The target is a polyketide cyclase/dehydrase and lipid transport protein from Leptospira.

Target sequence: MIFVCRSEFDCKVSELFGFHAGPDGFSALVGSSKKAKVILPPSSLEPGSKAVVRVKVFPGISFRWVALHTELDPGKRFVDIQESGPFAKFKHEHIFIQTGENSSVLEDRITCTPPWYSNHFLFEFLLERMMKNEFHIRHKITAKEIGCNFRNQFCGKVKRPPQG

Starting minibinder: MSEKLKRLYKAVAKLLEKAKKDIEIYGFVALAAQDIFHGSDDDEEFARVLKGEIYELLELAKEAYGEERVKPVEELFEEVAKFAEKVN

The predicted pose of the binder on its target:
């Protein structure tokens, strides 16, 4: 399954990337609700940096998620993967593109494989709904913390990775 | 939390526990519960969304796994529906 959430922000790409690279970005985006508790925020976006999160499924039910940063192209892109968690594979690309003097795009691209025992139809159906809600909230928080307007361009499952 | 809401949460927990006997059905029910719980701002909204979706979730499970595999948990889906109705 490939999921993409792409929004344009009324700010420079340096501001957009800088929020994500800053000391508070991860906690603001990941720990923003009853969904998860940040146990260990990443020390940086550098490859090898890990984050630990406890993800809440339902009251009394949670799992531990370990994310590992694997790629960094400063100001343009960074990648983390699931090192430990419920997916067979999970990769999250964060893509930043300057589009005008005071406009830039954030694209969140998730490539994941459900556990081999899962029904892929039901998994993809529910996961797409959860990801739409999650990334709409994350992009809204991003705009709020930077202090700019934004607009969602696309948020959903795709058959092919977007070019970029 | 009200007694009606406590009964609803217990009904969902009972469904999840019973579903564990079939790892594929458990994965579906757990993910559905997570989606609705995370997507709701408070307990009343949780109950309202669950009331609106619980029968569709049951039908999706039947379509994906067949009625025979879903039968052991079907009455627990209906129990959740009944408690969700009582909250709102």
């Amino acid at each position: 399954m490939i999921f993409v959430c792409r929004s344009e922000f009324d700010c420079k790409v340096s501001e957009l990337f800088g929020f994500h690279a800053g000391p508070d970005g991860f906690s603001a985006l990941v720990g923003s609700s009853k969904k998860a508790k940040v146990i260990l925020p990443p020390s940086s976006l550098e490859p090898g940096s890990k984050a630990v999160v406890r993800v809440k499924v339902f009251p009394g039910i949670s799992f531990r998620w370990v994310a590992l940063h694997t790629e960094l192209d400063p100001g343009k892109r960074f990648v983390d993967i699931q090192e430990s968690g419920p997916f067979a594979k999970f990769k999250h690309e964060h893509i930043f593109i300057q589009t005008g003097e005071n406009s830039s795009v954030l694209e969140d691209r998730i490539t994941c494989t459900p556990p081999w025992y899962s029904n892929h139809f039901l998994f993809e159906f529910l996961l797409e709904r959860m990801m739409k809600n999650e990334f709409h909230i994350r992009h809204k928080i991003t705009a709020k913390e930077i202090g700019c307007n934004f607009r969602n361009q696309f948020c959903g499952k795709v058959k092919r990775p977007p070019q970029g | 939390m009200s007694e009606k809401l406590k009964r609803l949460y217990k009904a969902v927990a009972k469904l999840l526990e019973k579903a564990k006997k079939d790892i594929e059905i458990y994965g579906f029910v757990a993910l559905a519960a997570q989606d609705i719980f995370h997507g709701s701002d408070d307990d009343e909204e949780f109950a309202r969304v669950l009331k609106g979706e619980i029968y569709e979730l049951l039908e999706l499970a039947k379509e994906a796994y067949g009625e025979e595999r879903v039968k052991p948990v079907e009455e627990l889906f209906e129990e959740v529906a009944k408690f969700a109705e009582k909250v709102n």

All structures and binding outcomes here were computed, and none was measured.

## Mutant 1: position 26

Tyr26, in the binder's second helix, had no lasting contact with the target and was changed to Arg. The mutant was a better predicted binder and became the running best. Arg26 also stayed clear of the target, so its contacts did not explain the gain. Elsewhere, binder Ala13 and Ala33 reached target Phe58 and binder Met1 reached Pro59, while binder Phe46 left Phe58 and Leu31 left Met130.

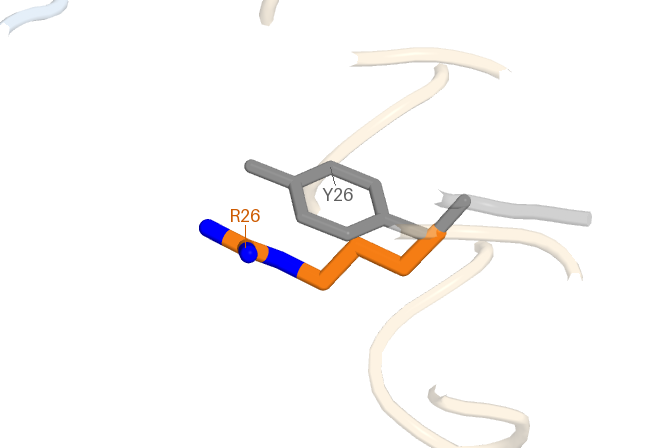
Tyr26 to Arg, with the old side chain gray and the new one orange; target residues, blue in these close-ups, are too distant to appear. Throughout, dashed lines are the polar contacts of just the one model drawn; the discussion ignores those that don't recur across predictions.

## Mutant 2: the first and second helices

The mutations were Ala13 to Gly, Leu16 to Lys, Leu31 to Phe and Phe37 to Tyr. Ala13 and Leu16 had rested on target Phe58, Leu31 on Phe123 and Leu126, and Phe37 on Lys34, Phe58 and Pro59. The predicted loss was large, with no reliable placement of the binder, and the set was dropped. Removing nonpolar surface around target Phe58 may have hurt, though no mutation could be singled out.

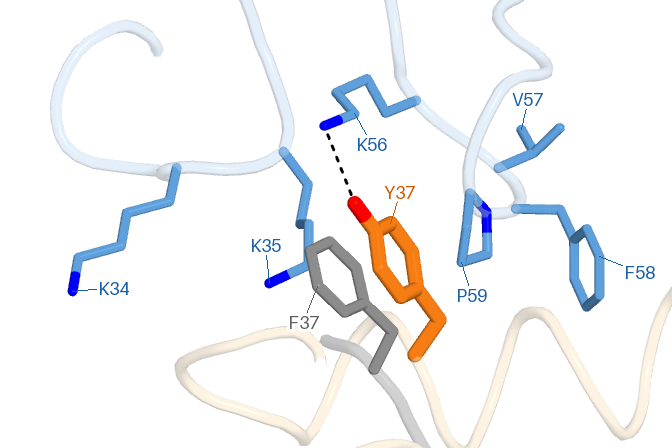
Phe37 to Tyr, with target Lys34, Lys35 and Lys56 through Pro59.

## Mutant 3: His38 and the third helix

His38 to Leu altered a residue hydrogen-bonded to target Lys35, Lys56 and Asn133. With it came Glu53 to Met, at a salt bridge to target Arg129, and Ala64 to Ser and Tyr65 to Glu, both beside target Leu122. The modelled interaction got much weaker, and the running best stood. No dependable complex emerged, perhaps because polar pairings and nonpolar cover were removed together.

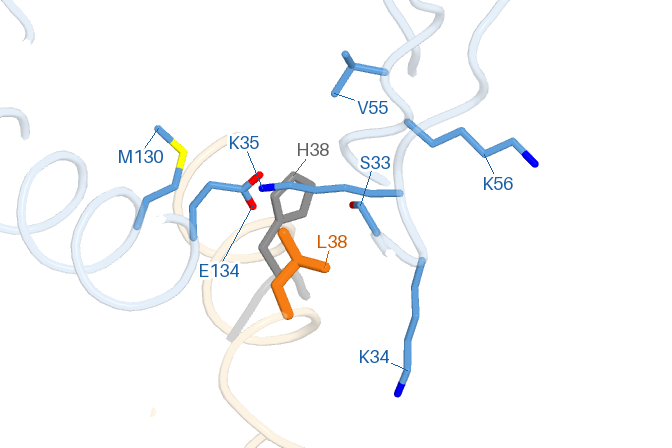
His38 to Leu, with target residues including Lys35, Lys56 and Met130.

## Mutant 4: positions 31, 34, 35 and 64

This mutant combined Leu31 to Phe, Gln34 to Phe, Asp35 to Leu and Ala64 to Lys. Leu31 had touched target Phe123 and Leu126, and Gln34 had touched Val57 and Met130. Asp35 had formed a salt bridge with target Arg129, and Ala64 had lain against Leu122. It was a far better predicted binder and became the running best, carrying all these mutations forward.

The binder settled into a shifted pose. Phe31 nestled among target Pro86, Phe87, Pro114, Pro115, Ser118 and Phe123, and Phe34 among Val57, Phe63, Phe87 and Met130. Leu35 met target Leu126 and Leu127, and Lys64 met Tyr117. Replacing polar side chains with nonpolar ones probably suited this hydrophobic surface, even at the cost of a salt bridge. The credit belonged to the set, since Phe31 had also been present in mutant 2, which fared badly.

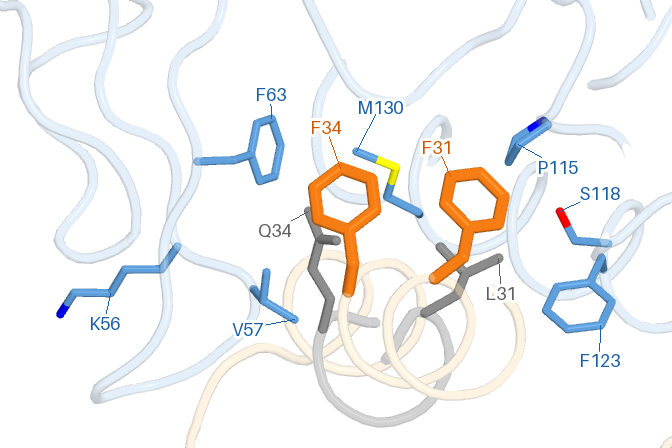
Leu31 to Phe and Gln34 to Phe, with target residues including Val57, Phe63, Pro115, Phe123 and Met130.

## Mutant 5: positions 1, 30, 31 and 56

Met1 to Trp and Ala30 to Val changed residues that touched target Pro59 and grazed Val57, respectively. Phe31 to Leu changed the ring in the proline-lined pocket, and Glu56 to Arg a neighbor of target Leu122. A large predicted loss followed, and none was kept. Trp1, Val30 and Arg56 retained their partners, but Leu31 reached only target Phe123. The underfilled pocket was the likeliest cause, although it was not tested alone.

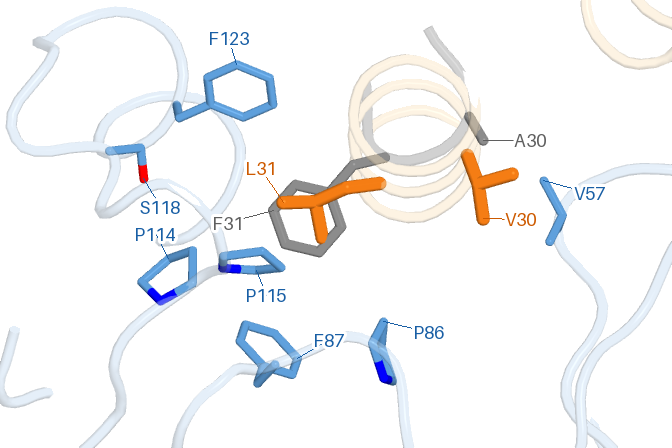
Phe31 to Leu and Ala30 to Val, with target residues including Val57, Pro86, Phe87, Pro115 and Phe123.

## Mutant 6: three aromatics and Leu35

Phe34 to Tyr and Leu35 to Glu altered the contacts centered on target Phe63 and Leu126. Phe37 to Tyr changed a ring lying along target Lys56 through Pro59, and Tyr65 to Phe a residue hydrogen-bonded to the backbone of target Tyr117. This was a much poorer predicted binder and was set aside. Its position on the target was uncertain, but burying a carboxylate and new hydroxyls against nonpolar side chains could have been costly.

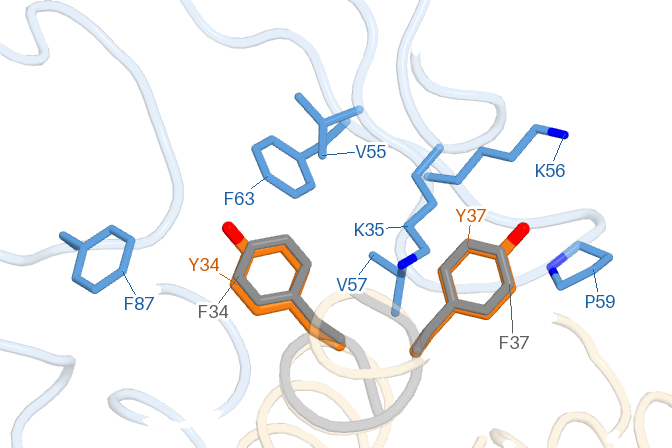
Phe37 to Tyr and Phe34 to Tyr, with target residues including Val57, Pro59, Phe63 and Phe87.

## Mutant 7: positions 35, 37, 45 and 49

Leu35, against target Leu126 and Leu127, became Tyr, and Phe37, along Lys56 through Pro59, became Val. Glu45 to Asp and Val49 to Leu changed a salt bridge and a nonpolar contact with target Arg129. The modelled interaction weakened sharply, leaving the running best unchanged. With no trustworthy pose, crowding by Tyr35, a gap at Val37 and the shorter reach of Asp45 all remained possible causes.

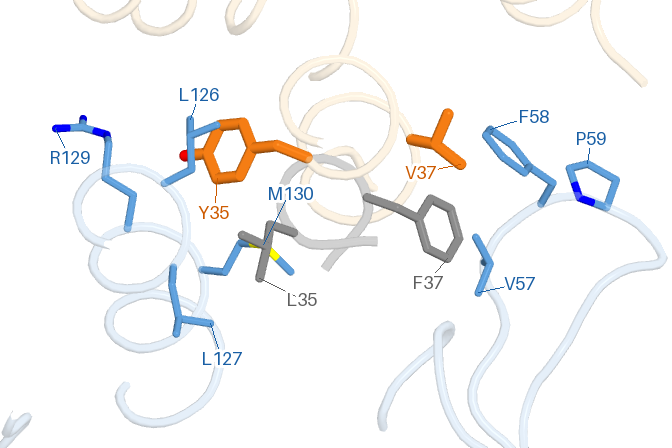
Phe37 to Val and Leu35 to Tyr, with target Val57 through Pro59, Leu126, Leu127, Arg129 and Met130.

## Mutant 8: position 33

Ala33, which sat against target Phe58, was changed to Leu. The result was a poorer predicted binder, so Ala stayed. Leu33 only brushed target Val57 and Phe58, and binder Ala13 also lost Phe58. A methyl group probably left room for that ring to settle between the binder's helices, where a longer side chain interfered.

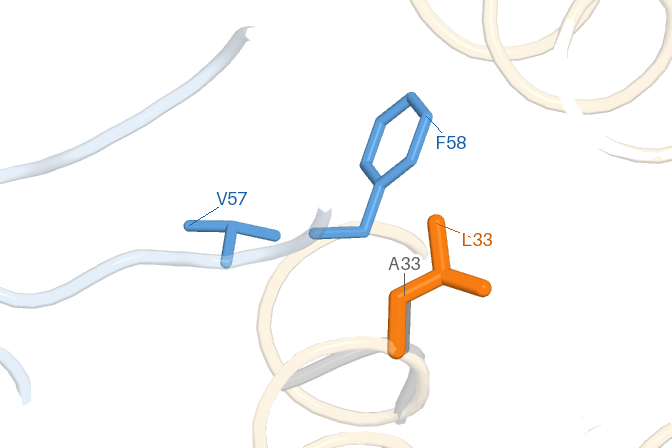
Ala33 to Leu, with target Val57 and Phe58.

## Mutant 9: position 29

Val29 to Ile added a carbon to a second-helix residue with no persistent target contact. Predicted binding was essentially unchanged, and Val was retained. Ile29 did not engage the target either, as might be expected of a conservative change outside the contact surface.

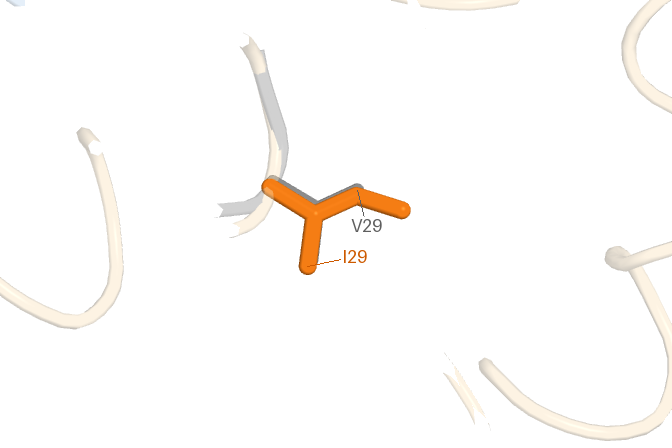
Val29 to Ile, with no target residue near enough to draw.

## Mutant 10: position 38

His38 to Asp replaced a residue that touched target Lys35 and Met130 and hydrogen-bonded to Asn133 and the backbone of Lys56. The modelled interaction became far weaker, and His was kept. Of those partners, Asp38 held only Met130, and its negative charge lay close to target Glu134. Lost hydrogen bonds and repulsion probably both contributed.

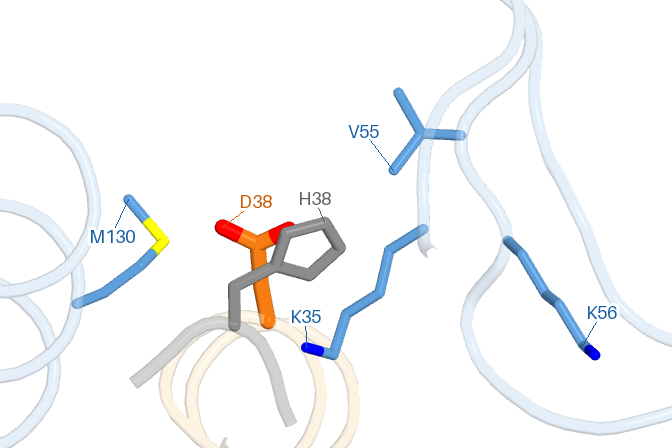
His38 to Asp, with target Lys35, Val55, Lys56 and Met130.

## Mutant 11: positions 31, 36, 45 and 56

Phe31 to Tyr added a hydroxyl to the ring beside target Pro115 and Phe123. Ile36 to Val, Glu45 to His and Glu56 to Ala changed residues contacting target Leu126, Arg129 and Leu122, respectively. The set brought a large predicted loss and was discarded. The binder could not be placed with confidence, so a buried hydroxyl, a broken salt bridge and thinner packing were only candidate explanations.

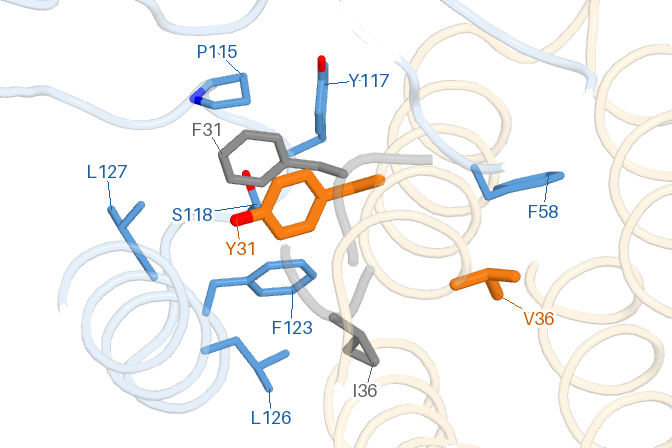
Phe31 to Tyr and Ile36 to Val, overlaid on the earlier pose, with target residues including Pro115, Phe123, Leu126 and Leu127.

## Mutant 12: position 32

Ala32, in contact with target Phe123, became Lys. Predicted binding fell steeply, and the mutation was not kept. Lys32 still touched Phe123, but binder Val49 lost target Arg129 and binder Leu57 lost Leu122. The long, charged side chain may have pushed the third helix away from the target.

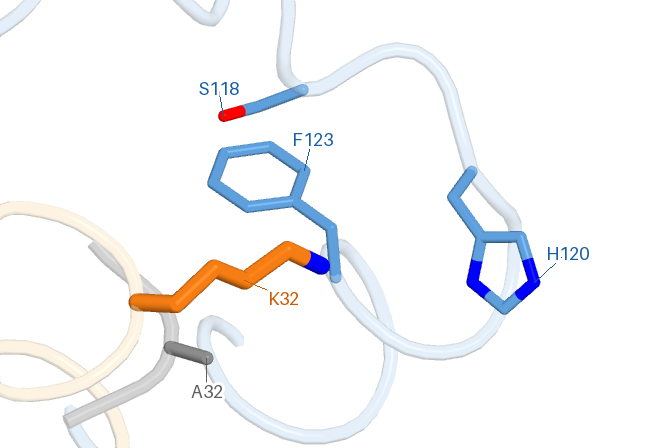
Ala32 to Lys, with target Ser118, His120 and Phe123.

## Mutant 13: positions 1, 28, 34 and 41

The mutations were Met1 to Phe, Phe28 to His, Phe34 to Asp and Asp41 to Glu. Met1 had touched target Pro59, Phe28 had touched Phe123, Phe34 had sat among Val57, Phe63, Phe87 and Met130, and Asp41 had skimmed Asn133. The mutant was a far poorer predicted binder and went no further. No credible pose was found. Charge in the hydrophobic site of binder Phe34 was the leading suspect, though not an isolated one.

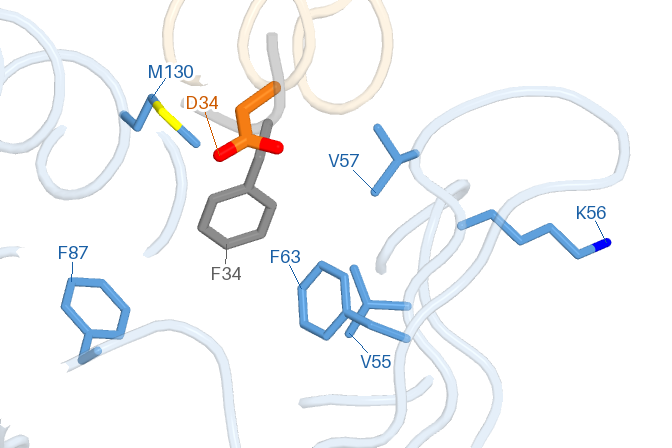
Phe34 to Asp, with target residues including Val57, Phe63, Phe87 and Met130.

## Mutant 14: position 37

Phe37, which spanned target Lys35 and Lys56 through Pro59, was changed to Ile. The predicted loss was large, so Phe remained. Ile37 kept the backbone hydrogen bond to target Lys35, but its side chain reached only Val57. Hydrophobicity alone was apparently insufficient, and the breadth of the ring seemed to matter.

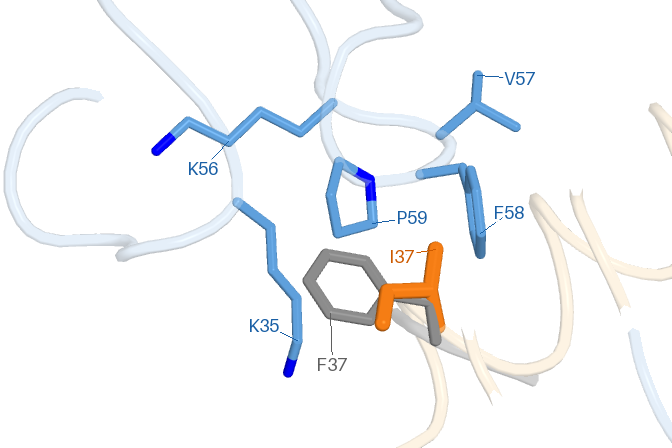
Phe37 to Ile, with target Lys35 and Lys56 through Pro59.

## Mutant 15: Phe31 and the third helix

Phe31 to Asn changed the occupant of the proline-lined pocket, and Lys64 to Pro the neighbor of target Tyr117. Asp43 to Glu and Glu53 to Lys altered glancing contacts, the former with target Pro59 and the latter with Leu122 and Phe125. The modelled interaction was much weaker, and the running best held. Asn31 hydrogen-bonded to target Ser118 but lost Phe87 and the prolines, probably a poor trade. Pro64, now against target His120, may also have strained its helix.

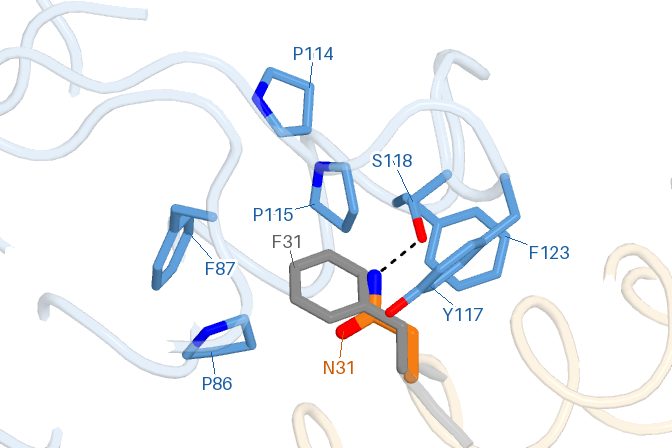
Phe31 to Asn, with target residues including Pro86, Phe87, Pro115, Ser118 and Phe123.

## Mutant 16: position 39

Gly39 ended the second helix, its backbone hydrogen-bonded to target Arg129, and was changed to Val. This gave a large predicted loss and was rejected. Val39 made no stable contact, while binder Phe31 lost target Pro114 and Phe34 lost Phe87. Glycine can adopt helix-ending backbone angles that valine tolerates poorly, so a distorted turn may have unsettled the interface.

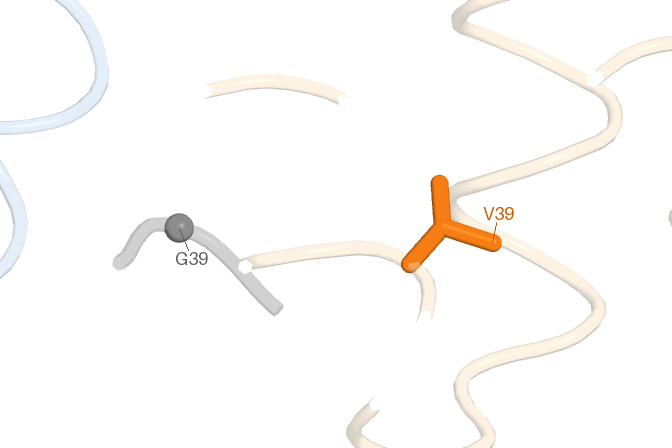
Gly39 to Val, with the old binder overlaid on the new pose and no target residue close enough to show.

## The overall best

Mutant 4 was the best design, a far better predicted binder than the start, with a confidently modelled interface. It carried Tyr26 to Arg, Leu31 to Phe, Gln34 to Phe, Asp35 to Leu and Ala64 to Lys.

Final sequence: MSEKLKRLYKAVAKLLEKAKKDIEIRGFVAFAAFLIFHGSDDDEEFARVLKGEIYELLELAKEKYGEERVKPVEELFEEVAKFAEKVN

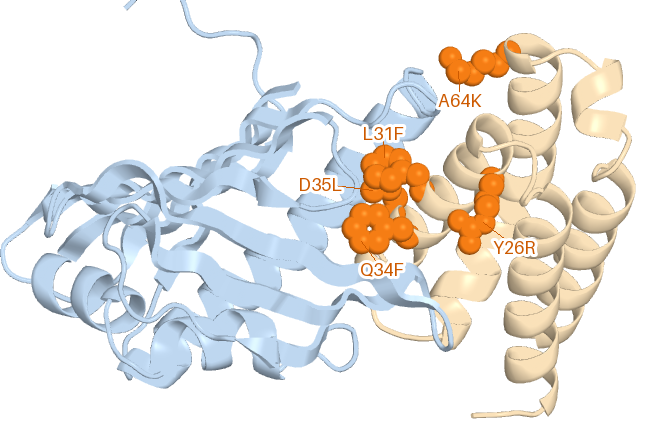
The final complex, with the target pale blue, the binder pale orange and the side chains that differ from the start as orange spheres.

The predictions favored a largely hydrophobic second helix. Binder Phe31 filled the pocket by target Pro86, Phe87, Pro114, Pro115 and Phe123, Phe34 lay against Val57, Phe63 and Met130, and Leu35 covered Leu126 and Leu127. The evidence for these positions came from combined mutations. Single mutants supported a broad ring at binder position 37, Ala at 32 and 33 beside target Phe123 and Phe58, hydrogen-bonding His at 38, and Gly at 39. Around this core, the binder's first helix cradled target Phe58, while its third covered Leu122 and paired Glu45 with Arg129.

The predictions disfavored bulk at the two alanines, a smaller branched side chain at 37, an acid at 38 near target Glu134, and Val at 39. Less conclusively, they also argued against polar or charged groups at binder positions 31, 34 and 35.